Mutating a minibinder against a DUF1579 protein

The target is a DUF1579 domain-containing protein from Photobacterium chitinilyticum.

Target sequence: MSADNTLLEPLQGCWQGRAIKTPRGPLPYSICFELQNDNTLYGVADLNVSHHHWRFYLEEDMNQLSFISTFAGNETPLYLSTSQVGSDHLTFSTVDGQYLQVQVQQQKEGYRFTIKVKGKELSETHQGIYAFITT

Starting binder: MSKDEYIFKKMVLFENADMVVEGWEELVKAFKEAKDNPKIDKEELQEWKEDLIEIIEDLQEIMEELKDDPEVKKLNKKLGLRKHLKEMLEELRQ

Co-folded model of the target and the binder:
Amino acid sequence: MSADNTLLEPLQGCWQGRAIKTPRGPLPYSICFELQNDNTLYGVADLNVSHHHWRFYLEEDMNQLSFISTFAGNETPLYLSTSQVGSDHLTFSTVDGQYLQVQVQQQKEGYRFTIKVKGKELSETHQGIYAFITT
Amino acid sequence: MSKDEYIFKKMVLFENADMVVEGWEELVKAFKEAKDNPKIDKEELQEWKEDLIEIIEDLQEIMEELKDDPEVKKLNKKLGLRKHLKEMLEELRQ
């Protein structure tokens, strides 16, 4: 079992969280992760007009994250691969030169997911910060 | 634009569309009330205003970049999103 799997497996279960930066300030963000087929942590968050689908693929030698926001029938996910591993965090990045990065950081009482956009086309205010607290 | 960038920008646009259209009246009301309230920290108000301007400008740019996408065209036709974004910027920059 890789160090990535050890950090990610405690995500199983239900979390009360927040999407911290939006035009209206923090918004509720509840999600439950379930382990499927012994190799995929799957969570869905309901955001009114869309659903966020998070899949962490727990591979022995490679971890991948897929993310999709479903809107108007959109079924195309983003795929990110592990690009950095720390003692309490993982960073996933897109293949196209690291345009998008998702950091998953374990904290004392939960997790913090940070979405960063690299490049001049989006401001830092479209970066997502999600805090998940045990329920 | 890369495929990953296109997909992400489309997600950003659609997730923020309803907050821009439906939240605009509440936002304008909140700014008017805060502007006249002597107890409100003017520096925090300015930071909030600058953050909103940045968000609206980013959404305008995404709308232009994705202008040929059929779903984006339909979204704009349904909500008047381009018009609302322009009006919001004009109001916030006064």

Every structure and outcome here comes from computational prediction, with no assay behind it.

Is F8M predicted to hurt or help the binder's hold on the target? It helps greatly. Phe8, in the binder's first helix, lies against target Leu78, Tyr99, Leu100, Val117 and Leu122, whereas Met8 keeps only Tyr99 and Leu100. Nearby, binder Ile7 gains contact with target Phe71, and binder Glu15 with target Val49. A flexible methionine may let the helix settle better than a rigid ring does. This variant becomes the parent sequence, the best design so far and the basis for further mutations.

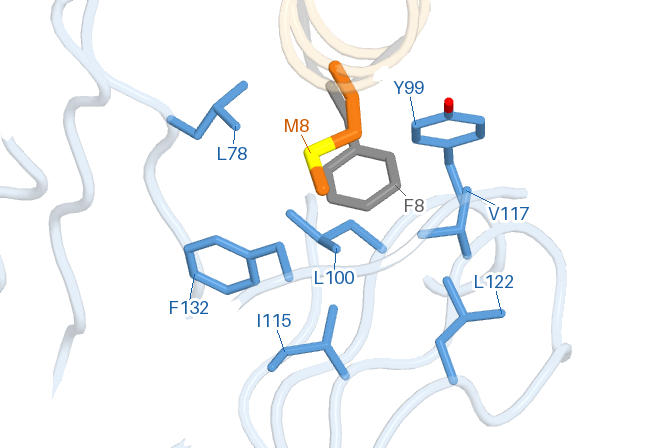
F8M near target Leu78, Tyr99, Leu100 and Val117, with the old side chain gray, the new one orange and target residues blue. Dashes in these pictures mark polar contacts in a single prediction; the discussion ignores those that don't recur across predictions.

Suppose E22R were present. Would the modelled binding be poorer? No, it is about as good as before. Glu22, in the binder's first helix, forms a salt bridge with target Arg24, while Arg22 merely rests against it. Since even a charge reversal is tolerated, the bridge probably adds little. The parent sequence stays.

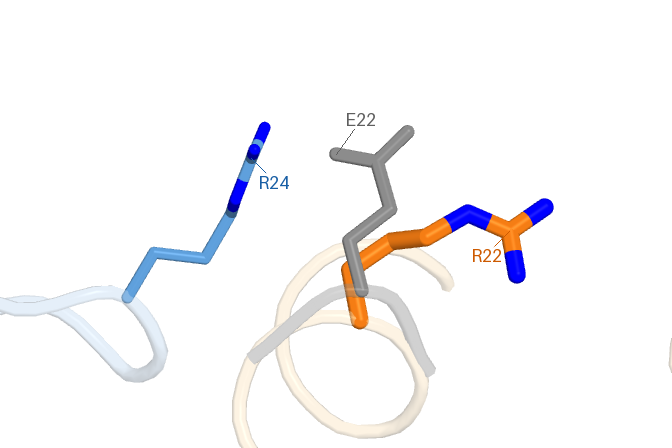
E22R beside target Arg24.

Is predicted binding lost with K32N/W48R? No, it improves. Binder position 32 has no stable target contact with either residue. In the binder's second helix, Trp48 leans on target Arg24 and hydrogen-bonds to the backbone of Pro23, while Arg48 bonds to the backbone of Arg24. Binder Met8 also reaches target Val117. Arginine's long hydrogen-bond donor may suit this loop, but neither mutation is tested alone. Both join the parent sequence.

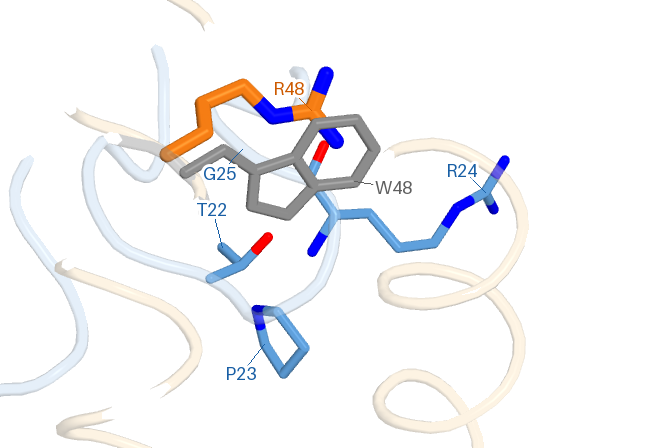
W48R beside the target stretch from Thr22 to Gly25.

For computed binding, is the K39N/H84N variant an upgrade or a downgrade? Neither; it is a sideways move. Position 39, in a binder loop, and position 84, in its fourth helix, make no lasting target contact before or after. Binder Asp58 lets go of target His126 at no evident cost. Neither mutation is kept.

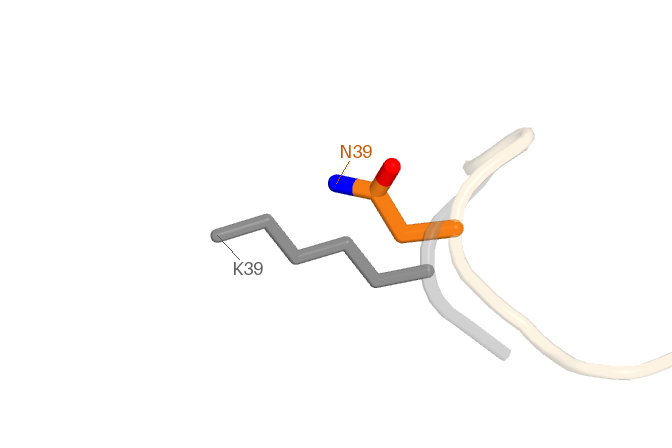
K39N, with the old binder laid onto the new pose and no target residue close enough to draw.

Does M8F/D18E hurt or help the predicted binding? Neither. Binder Met8 contacts target Leu100 and Val117, and the restored phenylalanine adds Leu78 and Tyr99. However, binder Ile7 and Lys10 lose target Phe71, so gains and losses may cancel. Position 18, in the same binder helix, only grazes target Val49 with either acid. The parent sequence is unchanged.

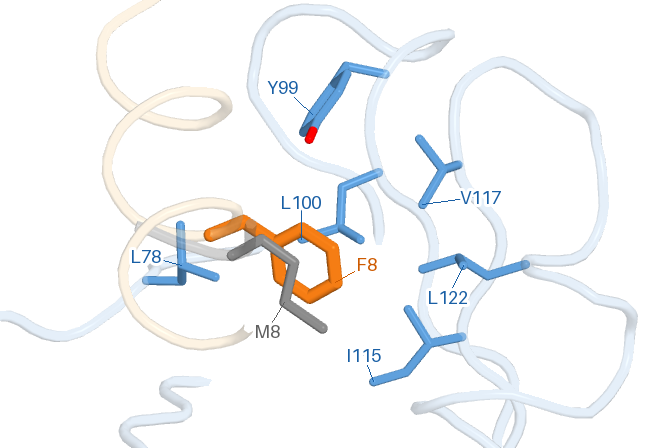
M8F among target Leu78, Tyr99, Leu100 and Val117.

With M19L, would this be a poorer binder in the model? No, it is much the same. Met19, in the binder's first helix, sits against target Pro23 and Arg24. Leucine keeps both and adds Leu27, while binder Glu54 loses its salt bridge to target Lys21. Either hydrophobic side chain seems able to cover this loop, and Met19 stays.

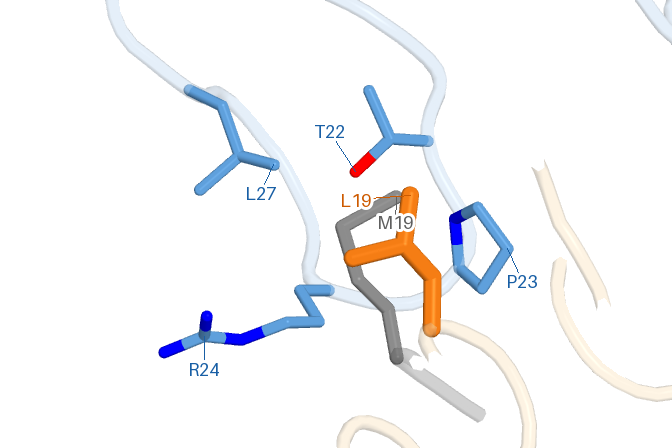
M19L near target Pro23, Arg24 and Leu27.

Is predicted binding lost with M8F/M19L? Yes, it declines sharply. Binder Phe8 spreads beyond methionine's contacts to target Leu78, Tyr99, Leu122 and His126, and Leu19 still meets target Pro23 and Arg24. But binder Ile7 and Lys10 leave target Phe71, binder Glu26 loses its salt bridge to target Arg24, and binder Glu54 approaches the like-charged target Glu124. As M19L alone is neutral, the ring or the combination is the likely cause. The pair is dropped.

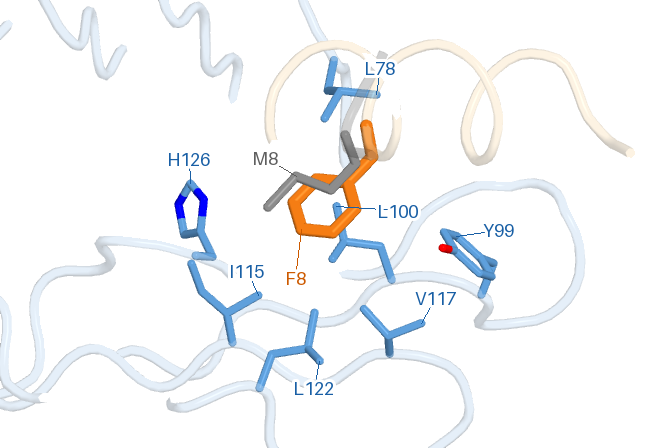
M8F with target Leu78, Tyr99, Leu100, Val117, Leu122 and His126.

Is the M8F/K39N variant a predicted upgrade or downgrade? It is a large downgrade. Binder Phe8 again adds target Leu78 and Tyr99, and binder position 39 remains out of contact. Binder Ile7 loses target Phe71, and binder Glu15 no longer nestles against target Ser50. The ring may unsettle the helix, though these contacts hardly explain so steep a fall. The parent sequence stands.

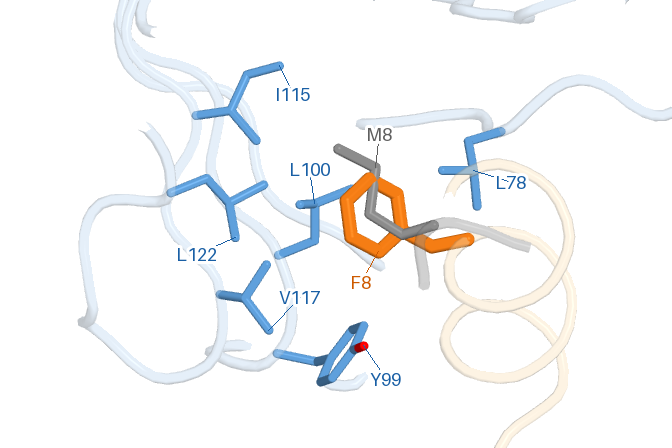
M8F near target Leu78, Tyr99, Leu100 and Val117.

Does M8F alone hurt or help the modelled binding? It hurts. Binder Phe8 adds target Leu78, Tyr99 and Ile115 to methionine's contacts, yet binder Ile7 again parts from target Phe71. Extra contact at one position evidently need not improve the whole interface. That same separation occurs in the neutral M8F/D18E variant, so it cannot be the full explanation, and whether Glu18 compensates there is unclear. Met8 is retained.

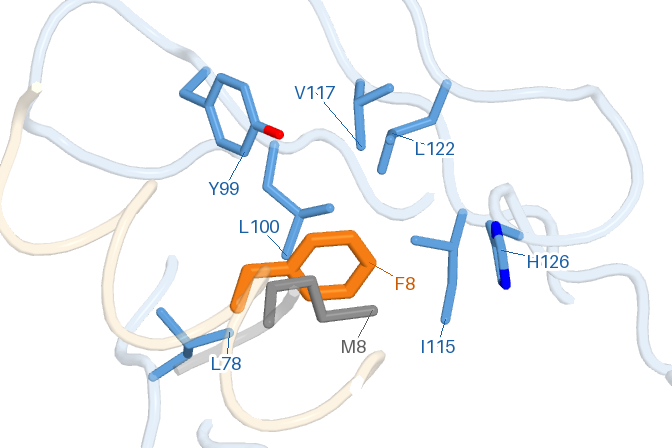
M8F among target Leu78, Tyr99, Leu100, Ile115 and Val117.

Suppose the binder carried R93K. Would its predicted binding be poorer? No, it is about level. This position in the binder's fourth helix keeps its positive charge, and neither side chain engages the target. Arg93 stays.

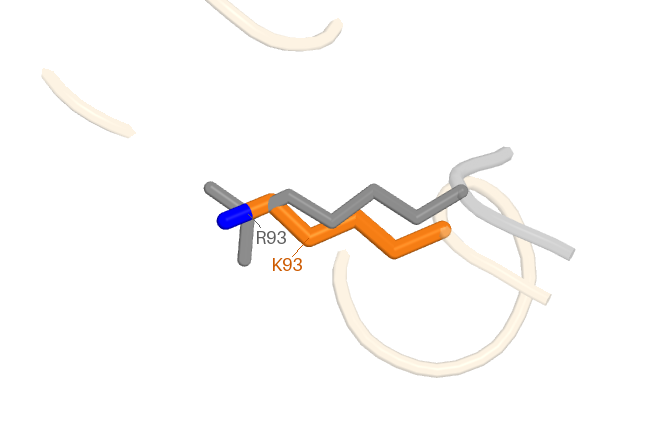
R93K, with no target residue near enough to show.

Is computed binding lost with M19L/K39N? No, it is preserved. Binder Leu19 again adds target Leu27 to the contacts with Pro23 and Arg24, while position 39 stays clear of the target. Binder Asp58 loses target His126. The result fits the tolerance of each mutation in earlier variants without Phe8, and neither is adopted.

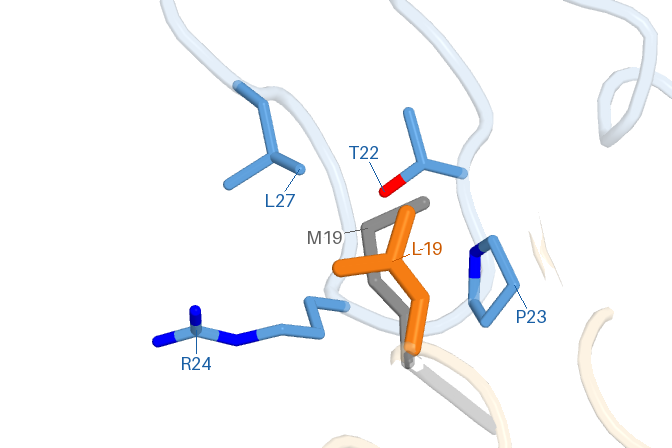
M19L beside target Thr22, Pro23, Arg24 and Leu27.

In the prediction, is the H84N variant an upgrade or a downgrade? Neither. Binder position 84 has no steady partner on the target as histidine or asparagine. The contact between binder Asp58 and target His126 again disappears harmlessly, which suggests it is dispensable. The parent sequence carries on.

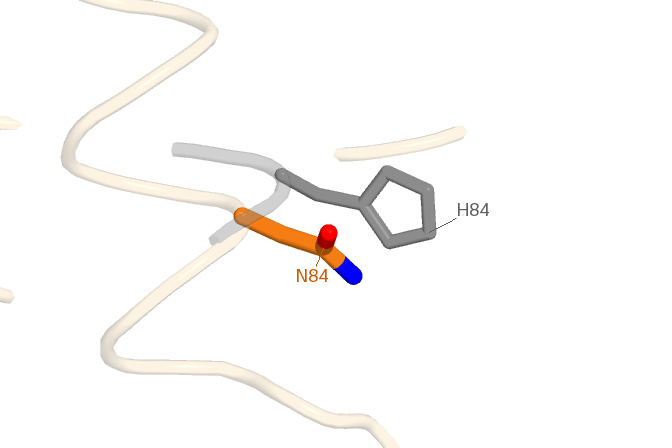
H84N, with no target residue within drawing range.

Is V12A/I55T expected to hurt or help binding? It hurts. Position 12, in the binder's first helix, has no stable target contact either way. Ile55, in its second helix, presses on target Thr22 and Pro23, whereas the smaller, polar threonine only brushes Pro23. Binder Asp51 and Glu54 also lose target Lys21. Poorer cover of this loop is plausible, but alanine could also loosen the binder's own packing, and the two effects are not separated. Both mutations are discarded.

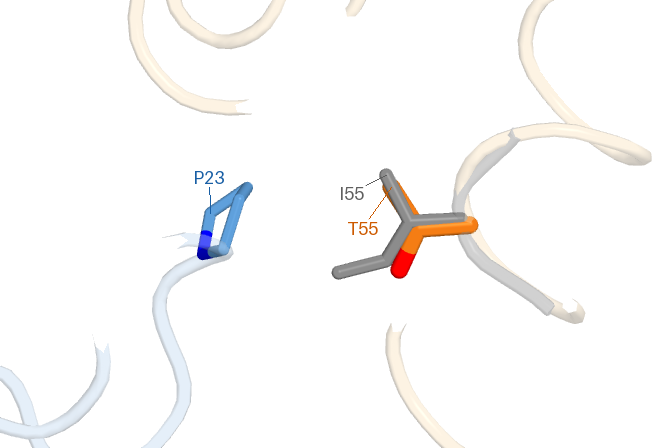
I55T near target Pro23, with the old binder laid onto the new pose.

Suppose K3L/E71I were present. Would the model make this a poorer binder? Yes, a far poorer one. Lys3, in the binder's first helix, just brushes target Thr76, and Glu71, in its third helix, just brushes target Ala72. With both made hydrophobic, the binder can no longer be placed reliably on the target. Such faint contacts do not explain the collapse, and neither mutation can be singled out. The parent sequence remains.

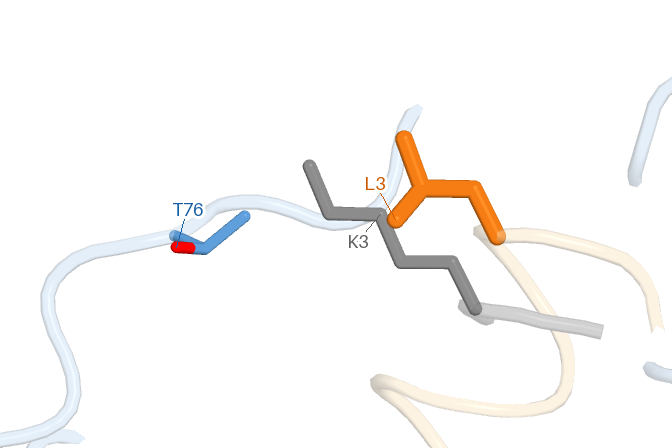
K3L beside target Thr76.

Is predicted binding lost with E15T? Yes, it falls steeply. Glu15, in the binder's first helix, lies against target Val49 and hydrogen-bonds to Ser50, His52 and Ser69 on the target's strands. Threonine only grazes target Ser69 and Phe71, and binder Ile7 and Lys10 lose Phe71. It is probably too short for this polar cluster, whose donors suit a carboxylate. Glu15 is kept.

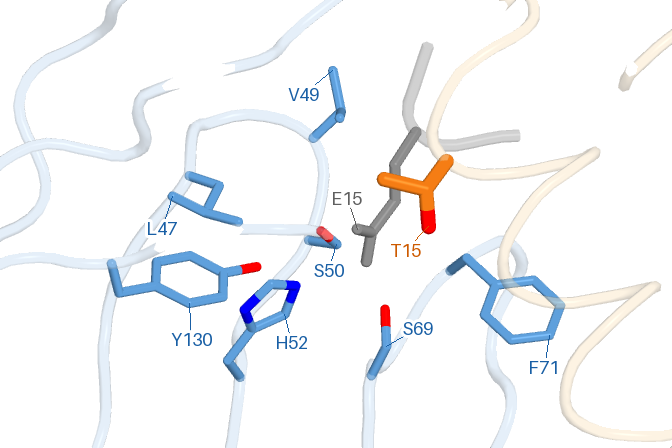
E15T near target Val49, Ser50, His52, Ser69 and Phe71.

For modelled binding, is the E15R/I55Y variant an upgrade or a downgrade? It is a severe downgrade. Binder Arg15 gives up glutamate's hydrogen bonds and bonds to target Tyr130 instead. Binder Tyr55 keeps target Thr22 and Pro23 and adds a hydrogen bond to the backbone of Lys21. The binder shifts, pulling its Ile7 off target Phe71 and Thr76. Given E15T, loss of the glutamate is the likelier cause, though tyrosine may contribute. Neither is carried forward.

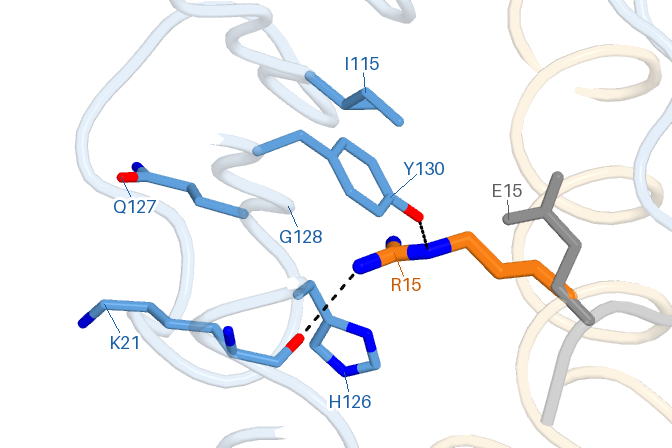
E15R near target Lys21, His126 and Tyr130, with the old binder laid onto the new pose.

Does E71Y hurt or help the predicted binding? It hurts. Binder Glu71 makes only glancing contact with target Ala72, and tyrosine finds no stable partner. So small a change in contacts leaves the decline unexplained, although both variants that remove this glutamate fare worse. Glu71 stays.

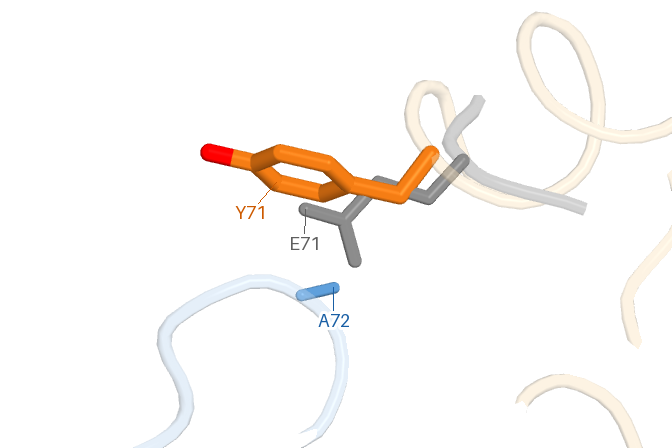
E71Y beside target Ala72.

The best design overall is F8M/K32N/W48R, which has a confidently modelled interface and is predicted to bind far better than the starting binder.

Final binder: MSKDEYIMKKMVLFENADMVVEGWEELVKAFNEAKDNPKIDKEELQERKEDLIEIIEDLQEIMEELKDDPEVKKLNKKLGLRKHLKEMLEELRQ

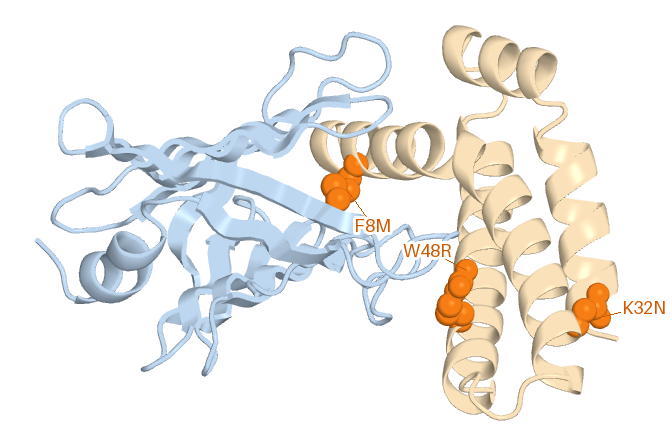
The final complex, with the target pale blue, the binder pale orange and side chains that differ from the start as orange spheres.

The predictions favor a binder whose first helix carries both a polar anchor and a hydrophobic face. The anchor is Glu15, accepting hydrogen bonds from target Ser50, His52 and Ser69. On the hydrophobic face, flexible Met8 meets target Leu100 and Val117, while Ile7, Met11 and Phe14 gather around target Phe71, although those three are not themselves varied.

At the target loop from Lys21 to Arg24, the predictions accept methionine or leucine at binder position 19 and lean toward a sizeable hydrophobic residue such as Ile55. They also favor Arg48, which bonds to the loop's backbone, but only as tested together with Asn32. Binder positions 22, 39, 84 and 93 appear tolerant of the substitutions tried. The changes to avoid are a short or positive side chain at binder position 15, phenylalanine at 8, the V12A/I55T and K3L/E71I pairs, and tyrosine in place of Glu71.